# Fitting a minibinder to a DUF2282 domain

The surface covered by this 93-residue minibinder combines an exposed strand, aromatic side chains, the start of a helix and loops rich in lysine and arginine. It belongs to the target, a DUF2282 domain-containing protein from Gammaproteobacteria. All structures and binding changes here are computed predictions, not measurements.

Target sequence: MNLIKTAAAATLLIVSAGSFAAKPTSIVFKGNSETADGTPFAEYTVKCSNGKQMPLTAWDKRRKWCVGEASAENCEKKQIKAAKEACDAA

Starting binder: QSYAEIARMTNAEAGEYLEQNEQIFENYLAENPHMALGFSKDDGMTLEQLRRLIRVRRRAIRRMKRNPGVDEDDIEDAEDILEFLIERLAELQ

Here is the predicted structure of the unmutated complex.
């Protein structure tokens, strides 16, 4: 039990933080749109290494990148950082 | 209509397409600076194809820098993508 418990804990700590996270493999433009009050934004799709696709939303002439479809939450100044976060959530 | 085809490709397909259609790919990247394709060997692109993509991205950025109508922030974003590709290449070698 104690040896197994110690090994199991170490195995869980190998876990996986980051080493199993999906990574962005492509970022593709979907289109431009507007909010109801006329604020422009652009939609992109991030393709991830696990085969999943995640939405990104770009605001302020592509100076602010948020994870999600038509989303103003979970935002970064840099596209690549936002794409990495999108694929982490995949 | 070639741009729409590129947007739908897998990384393996894009790598092969790039080998045969390098100028079209360069044009696409220069006009779509926030696009990033084929980041790693694990996604079906060979190391040689990734090296070619890096060369093509460098040429696209050079074209953007010569064009006074291109936003400097877009050039910076394209350079960030290039650096990411170079970093991935180093990890896979």
């Amino acid at each position: 039990m104690n040896l197994i418990k110690t090994a199991a804990a170490a195995t869980l700590l190998i876990v996986s933080a980051g080493s199993f996270a999906a990574k962005p493999t492509s970022i593709v433009f979907k289109g431009n749109s507007e909010t109801a009050d006329g604020t422009p934004f652009a939609e992109y799709t991030v393709k991830c290494s696990n085969g999943k696709q995640m939405p990104l939303t770009a605001w302020d002439k592509r100076r602010k990148w948020c994870v999600g479809e038509a989303s103003a939450e979970n935002c970064e100044k840099k596209q690549i950082k936002a794409a990495k976060e999108a694929c982490d959530a995949a | 209509q070639s741009y729409a085809e590129i947007a739908r490709m897998t990384n393996a397909e894009a790598g092969e397409y790039l080998e045969q259609n390098e100028q079209i790919f360069e044009n696409y990247l220069a006009e779509n600076p926030h696009m990033a394709l084929g980041f790693s060997k694990d996604d079906g692109m060979t190391l040689e194809q990734l090296r070619r993509l890096i060369r093509v991205r460098r040429r696209a950025i050079r074209r953007m820098k010569r064009n006074p109508g291109v936003d400097e922030d877009d050039i910076e974003d394209a350079e960030d993508i290039l650096e990411f590709l170079i970093e991935r290449l180093a990890e896979l070698q």

Initially, binder helix 3 lies along the target strand from Thr25 to Val28. Binder helix 5 presents acidic residues to target Arg63 and Lys78, and hydrophobic ones to target Ile80. Each variant is made from the template, the best design so far. Replacements are always in the binder, and their contact partners are always in the target.

## Helix 3 and the basic loops

The first variant changes histidine 34 to aspartate and glutamate 72 to arginine. His34 rests against target Tyr44, Arg62, Trp65 and Gln79, while Glu72 has no stable partner. With these replacements, the predicted association seems to hold, and the template is unchanged. The binder shifts, Asp34 touches only Arg62, and Arg72 remains unengaged. The histidine's broader contacts may be dispensable.

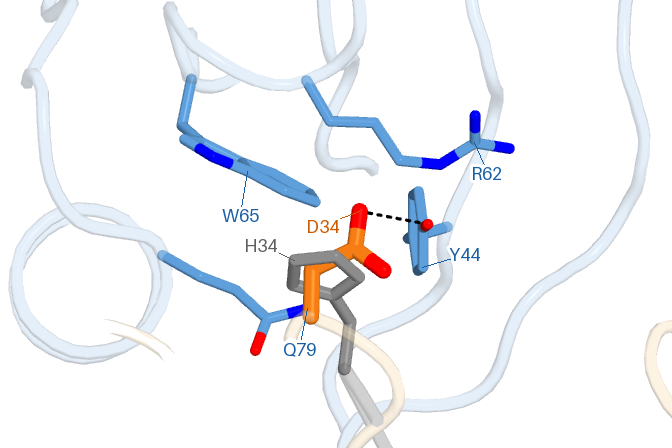
Histidine 34 to aspartate, with the old side chain gray, the new one orange, and target Tyr44, Arg62, Trp65 and Gln79 blue. Throughout, dashed lines are the polar contacts of just the one model drawn; only those that persist from model to model count as bonds in the text.

Next comes aspartate 77 to glutamine, at a position that only grazes target Arg62, Arg63 and Lys78. Predicted binding rises, and this variant becomes the template. Gln77 hydrogen-bonds to the backbone of target Gln79, and binder Asp71 gains a salt bridge to Arg63, although His34 leaves Trp65. Glutamine is longer than aspartate and can donate as well as accept hydrogen bonds, which probably helps it engage the backbone.

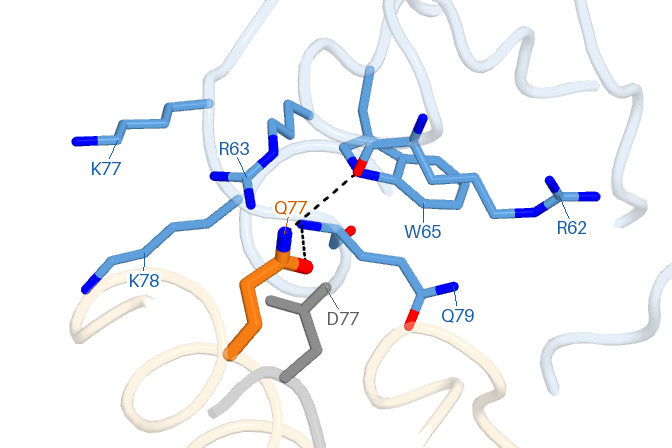
Aspartate 77 to glutamine, with target Arg62, Arg63, Lys78 and Gln79.

Aspartate 74 to serine and glutamate 76 to lysine replace residues that form salt bridges with target Arg63 and Lys78, respectively. Under this pair, modelled binding is far worse. Neither new residue finds a lasting partner, and the bridge from binder Asp71 also disappears. Removing negative charge and adding positive charge opposite a basic surface is the likely cause, though the two effects cannot be separated.

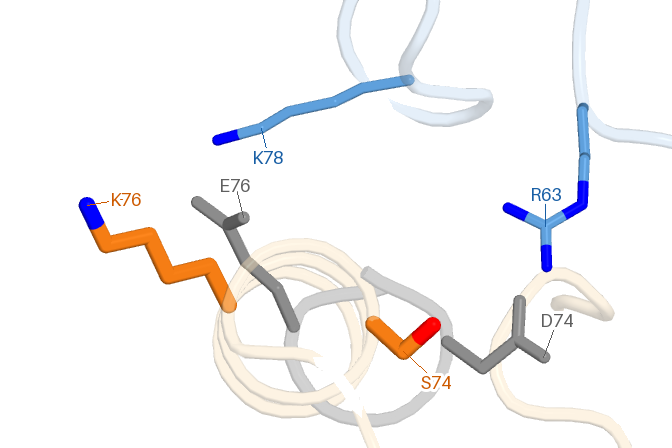
Aspartate 74 to serine and glutamate 76 to lysine, with target Arg63 and Lys78.

## Along the target strand

Lysine 41 to threonine alters a loop residue with no consistent target contact. Assessed against the target, this variant shows a predicted loss in affinity. Thr41 meets Thr25, Ser26 and Ile27 and hydrogen-bonds to the Ile27 backbone. However, the binder moves: its Asn11 loses a hydrogen bond to Ser26, and its His34 leaves Arg62. In this template, the rearrangement may cost more than the new contacts supply.

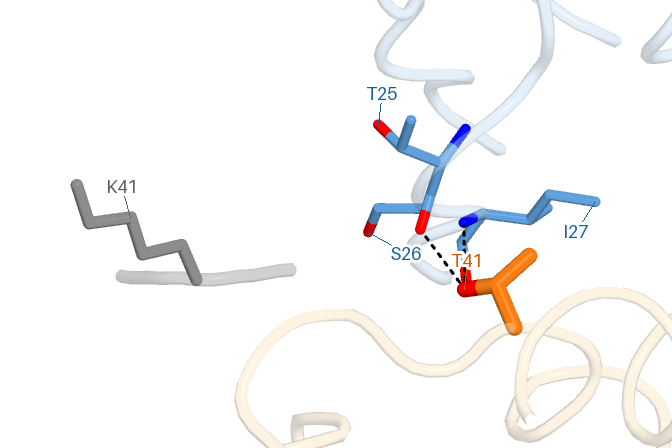
Lysine 41 to threonine beside target Thr25, Ser26 and Ile27, with the old binder superimposed on the new pose.

Another variant combines alanine 36 to serine with glutamate 76 to aspartate. Ala36 lies against target Ile27 and Gln79, and Glu76 pairs with Lys78. Carrying both, the binder is predicted to be weaker than the template. Ser36 keeps Ile27 and hydrogen-bonds to Gln79, but Asp76 scarcely reaches Lys78. The shorter acid may be responsible, since conserving charge does not necessarily conserve a salt bridge.

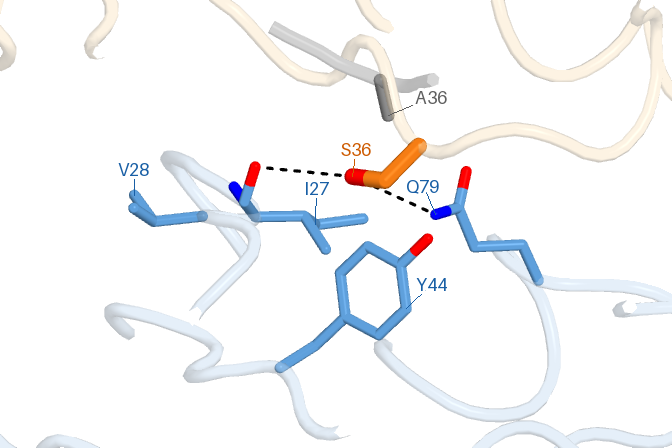
Alanine 36 to serine, with target Ile27, Val28, Tyr44 and Gln79.

Alanine 36 to leucine revisits the same contacts, together with glutamate 91 to glutamine, which replaces the salt-bridge partner of target Lys23. The computed effect on binding is a reduction. Neither new side chain holds a contact, and binder Asn11 loses its bond to Ser26. Leucine may be too bulky for the alanine's place, and neutral glutamine cannot form an ion pair.

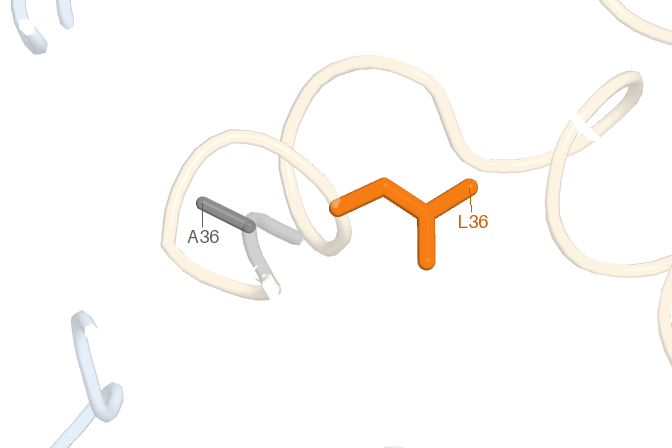
Alanine 36 to leucine, with the old binder superimposed on the new pose and no target residue near enough to draw.

## The face of helix 5

Phenylalanine 84 to isoleucine is paired with glutamate 91 to lysine. Phe84 sits against target Pro24, Thr25 and Ile80, while Glu91 pairs with Lys23. With these replacements, the modelled association seems to deteriorate sharply. The binder cannot be placed reliably, so its contacts are unknown. Loss of the broad aromatic ring and repulsion from Lys23 are both plausible causes.

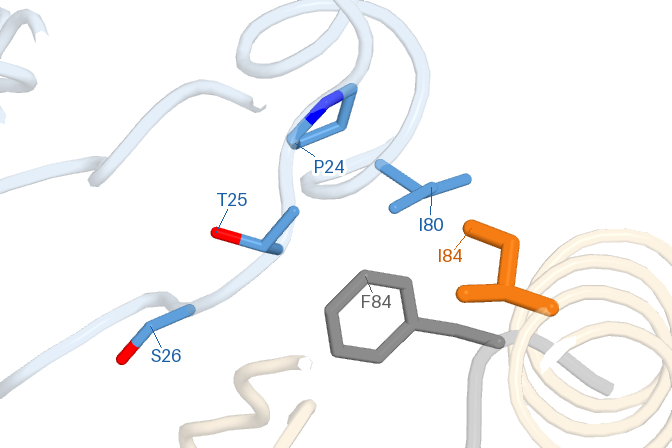
Phenylalanine 84 to isoleucine, with target Pro24, Thr25, Ser26 and Ile80.

Aspartate 80 to isoleucine, made alone, changes a residue that forms a salt bridge with target Lys78. Predicted binding drops steeply, and no dependable bound arrangement emerges. Here the loss can be assigned to one position. A branched hydrocarbon is probably a poor substitute for a carboxylate beside the charged lysine.

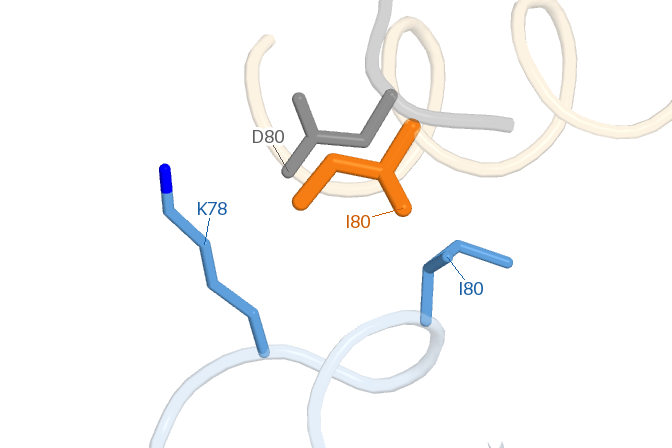
Aspartate 80 to isoleucine near target Lys78 and Ile80, with the variant superimposed on the earlier pose.

Glutamine 77 to lysine and glutamate 91 to valine replace the partners of the target's Gln79 backbone and Lys23. Under these replacements, computed binding is much worse. The new lysine only brushes Arg62 and Arg63, and Val91 is unengaged. Binder Asp71 and Asp74 lose Arg63, and binder Ile81 loses target Ile80. A positive charge beside the arginines may unsettle this whole region.

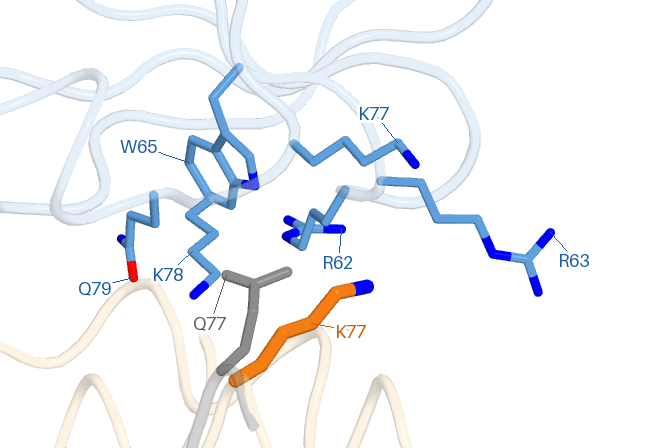
Glutamine 77 to lysine, with target Arg62, Arg63, Trp65 and Gln79.

Aspartate 73 to leucine and aspartate 80 to tryptophan alter the acids paired with target Lys77 and Lys78. This variant shows a large predicted loss in affinity, and its position on the target is uncertain. As with isoleucine at binder position 80, hydrophobic side chains appear ill suited to these lysines, although neither replacement is tested alone.

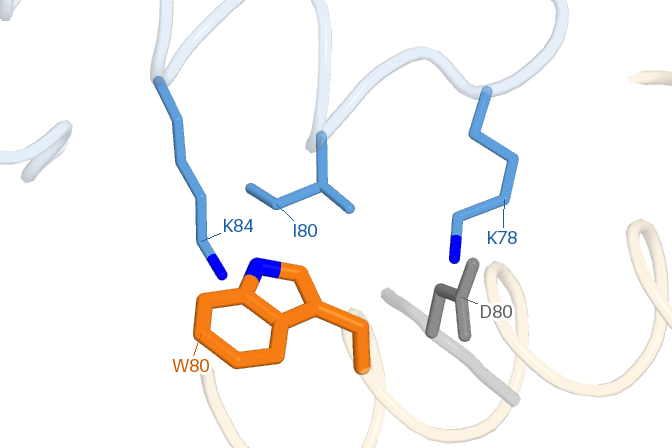
Aspartate 80 to tryptophan, with target Lys78, Ile80 and Lys84.

## Helices 3 and 5 around target Gln79 and Ile80

Leucine 37 to alanine and glycine 38 to asparagine change residues that only skim the target strand, Leu37 at Ile27 and Gly38 from Thr25 to Ile27. Carrying both, the binder is expected to be stronger, and it becomes the template. In a shifted pose, Ala37 rests on Trp65 and bonds through its backbone to Gln79, while Asn38 meets Phe29 and hydrogen-bonds to Tyr44. Binder Ser40 also gains a bond to Gln79. Together, the replacements seem to seat helix 3 against the target's aromatic residues.

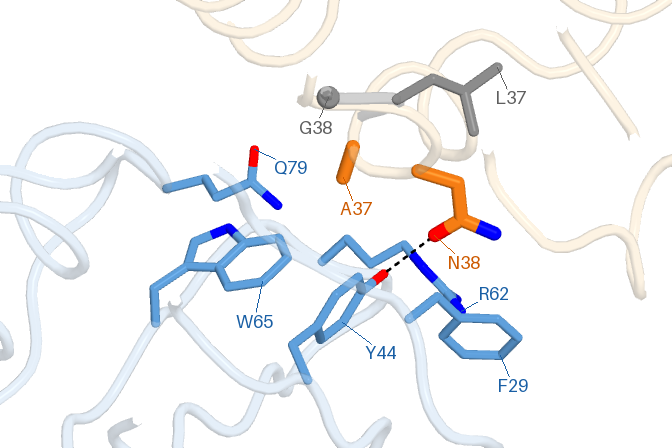
Leucine 37 to alanine and glycine 38 to asparagine near target Phe29, Tyr44, Trp65 and Gln79, with the old binder superimposed on the new pose.

Methionine 35 to serine accompanies aspartate 80 to leucine. In this template, Met35 leans on target Arg62 and Asp80 on target Ile80. The predicted effect on binding is a large reduction, with no reliable placement of the binder. Losing methionine's packing may contribute. The result also fits a preference for polarity at binder position 80, even when the aspartate makes no salt bridge.

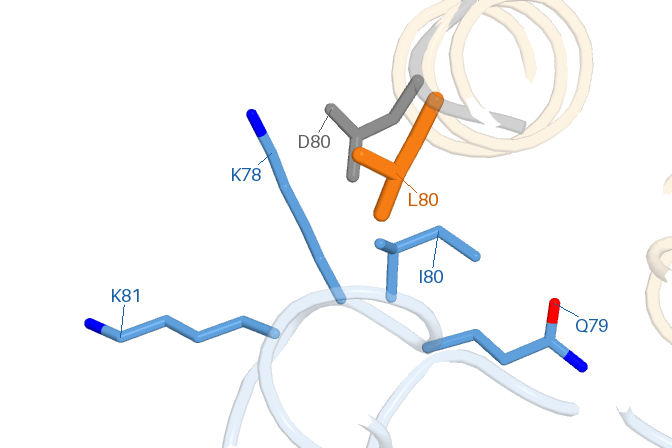
Aspartate 80 to leucine near target Lys78, Gln79, Ile80 and Lys81, with the variant superimposed on the earlier pose.

Histidine 34 to glutamate is now combined with lysine 41 to threonine. His34 lightly touches target Lys61 and Arg62, and Lys41 contacts Ser26. With this pair, the predicted association seems to improve, and both are carried forward. Glu34 settles against Arg62, whose charge it complements, and Thr41 contacts Ser26 and Ile27. Threonine alone is unfavorable in the earlier template, so the difference may lie in the glutamate, the altered pose or both.

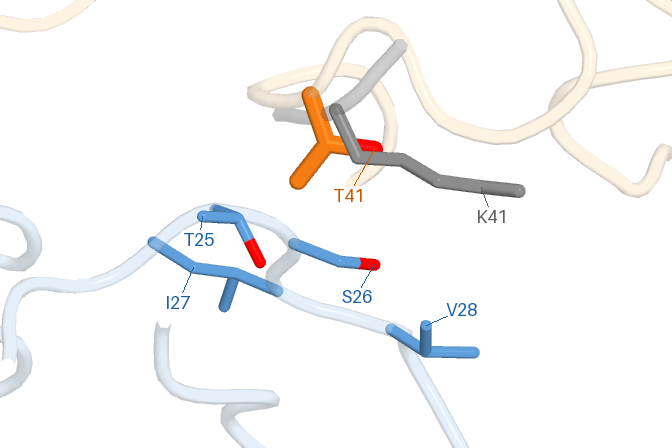
Lysine 41 to threonine, with target Thr25, Ser26, Ile27 and Val28.

Phenylalanine 84 to alanine and glutamate 91 to phenylalanine replace the partners of target Ile80 and Lys23. Modelled binding falls a long way. Neither new residue keeps a contact, and binder Gln77 loses its bonds to the backbone of Arg62 and Gln79, although Asp80 regains its bridge to Lys78. A ring at position 91 apparently cannot make up for the lost packing and charge pairing.

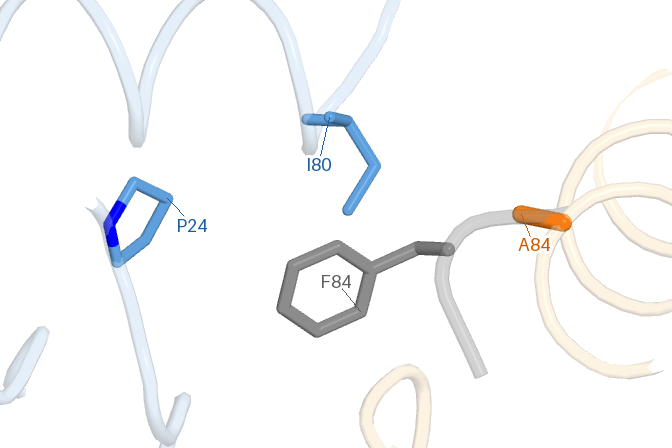
Phenylalanine 84 to alanine, with target Pro24 and Ile80.

## The strand edge and its surroundings

Serine 40 to valine comes with isoleucine 81 to glutamine. Ser40 hydrogen-bonds to target Gln79, and Ile81 touches target Ile80. Under these replacements, predicted binding is better, and the variant becomes the template. Val40 lies against Ile27 and forms a backbone-to-backbone hydrogen bond with it. Gln81 keeps the Ile80 contact and takes over the bond to Gln79, while binder Asp80 bridges to Lys78. The changes may be complementary, with valine favoring strand-like geometry and glutamine assuming serine's polar role.

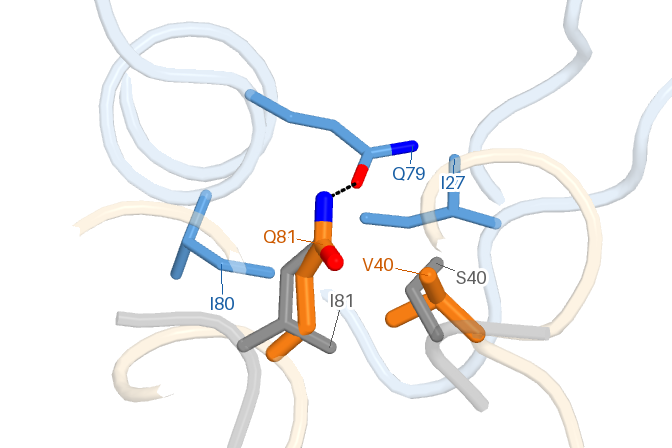
Serine 40 to valine and isoleucine 81 to glutamine, with target Ile27, Gln79 and Ile80.

Asparagine 11 to glutamine and valine 40 to leucine lengthen two side chains. Asn11 grazes target Val28 and Phe29, and Val40 pairs with Ile27. This variant shows essentially no change in predicted affinity, so the template stays. Gln11 has no stable partner, while Leu40 preserves both the packing and the backbone bond. That bond needs no side-chain atoms, which may explain the tolerance.

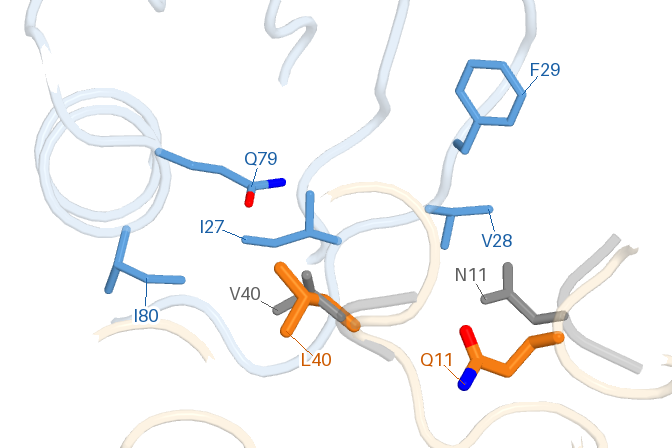
Valine 40 to leucine and asparagine 11 to glutamine, with target Ile27, Val28, Phe29, Gln79 and Ile80.

Asparagine 11 to tyrosine changes the same peripheral residue, alongside alanine 37 to threonine, where the alanine contacts target Trp65 and Gln79. Carrying both, the binder is predicted to be far weaker. Yet Tyr11 gains contacts with Val28 and the Phe29 backbone, and Thr37 adds hydrogen bonds to Tyr44 and Arg62. Binder Met35 and Phe84 lose Arg62 and Ser26, respectively. Crowding at position 37 is possible, but the contacts do not explain so large a loss.

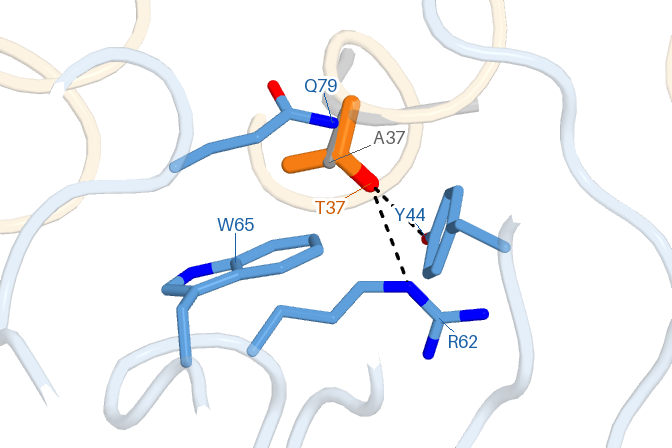
Alanine 37 to threonine, with target Tyr44, Arg62, Trp65 and Gln79.

Alanine 7 to tryptophan and arginine 88 to asparagine alter residues in marginal contact with target Phe29 and Thr25. The computed effect on binding, relative to the template, is a reduction. Trp7 lies against Phe29, Asn88 hydrogen-bonds to the Thr25 backbone, and binder Asp43 gains a bond to Ser26. These added contacts leave the decline unexplained.

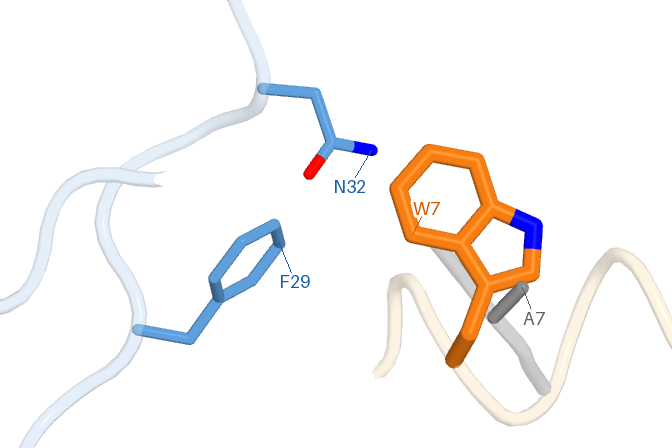
Alanine 7 to tryptophan, with target Phe29 and Asn32.

## The assembled interface

The best design is the template that carries Glu34, Ala37, Asn38, Val40, Thr41, Gln77 and Gln81. It is predicted to bind far better than the starting binder, and its interface is modelled with confidence.

Final binder: QSYAEIARMTNAEAGEYLEQNEQIFENYLAENPEMAANFVTDDGMTLEQLRRLIRVRRRAIRRMKRNPGVDEDDIEQAEDQLEFLIERLAELQ

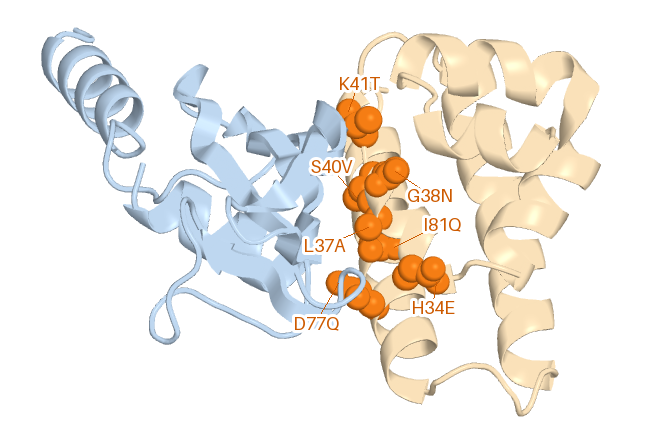
The final complex, with the target pale blue, the binder pale orange and side chains that differ from the start as orange spheres.

The predictions favor an acidic binder face opposite the target's basic residues: Asp71 and Asp74 for target Arg63, Asp73 for Lys77, Glu76 and Asp80 for Lys78, Glu91 for Lys23, and Asp43 for Lys47. Within that face they favor glutamine at position 77, the only gain traced to a single replacement, which bonds to the target backbone and Trp65. Nearby, polar Gln81 and aromatic Phe84 cover target Ile80.

On the evidence of paired replacements, they also favor glutamate at binder position 34 beside target Arg62, a small residue at 37 against Trp65, and asparagine at 38 reaching Tyr44. Valine or leucine suits position 40, whose backbone pairs with Ile27, while the value of Thr41 appears to depend on its context.

The changes to avoid are hydrophobic residues at binder position 80 and, less certainly because they come in pairs, lysine at 76 or 77, larger residues at 36, and removal of Phe84 or Glu91. Extra contacts at the rim are not enough to earn a better prediction.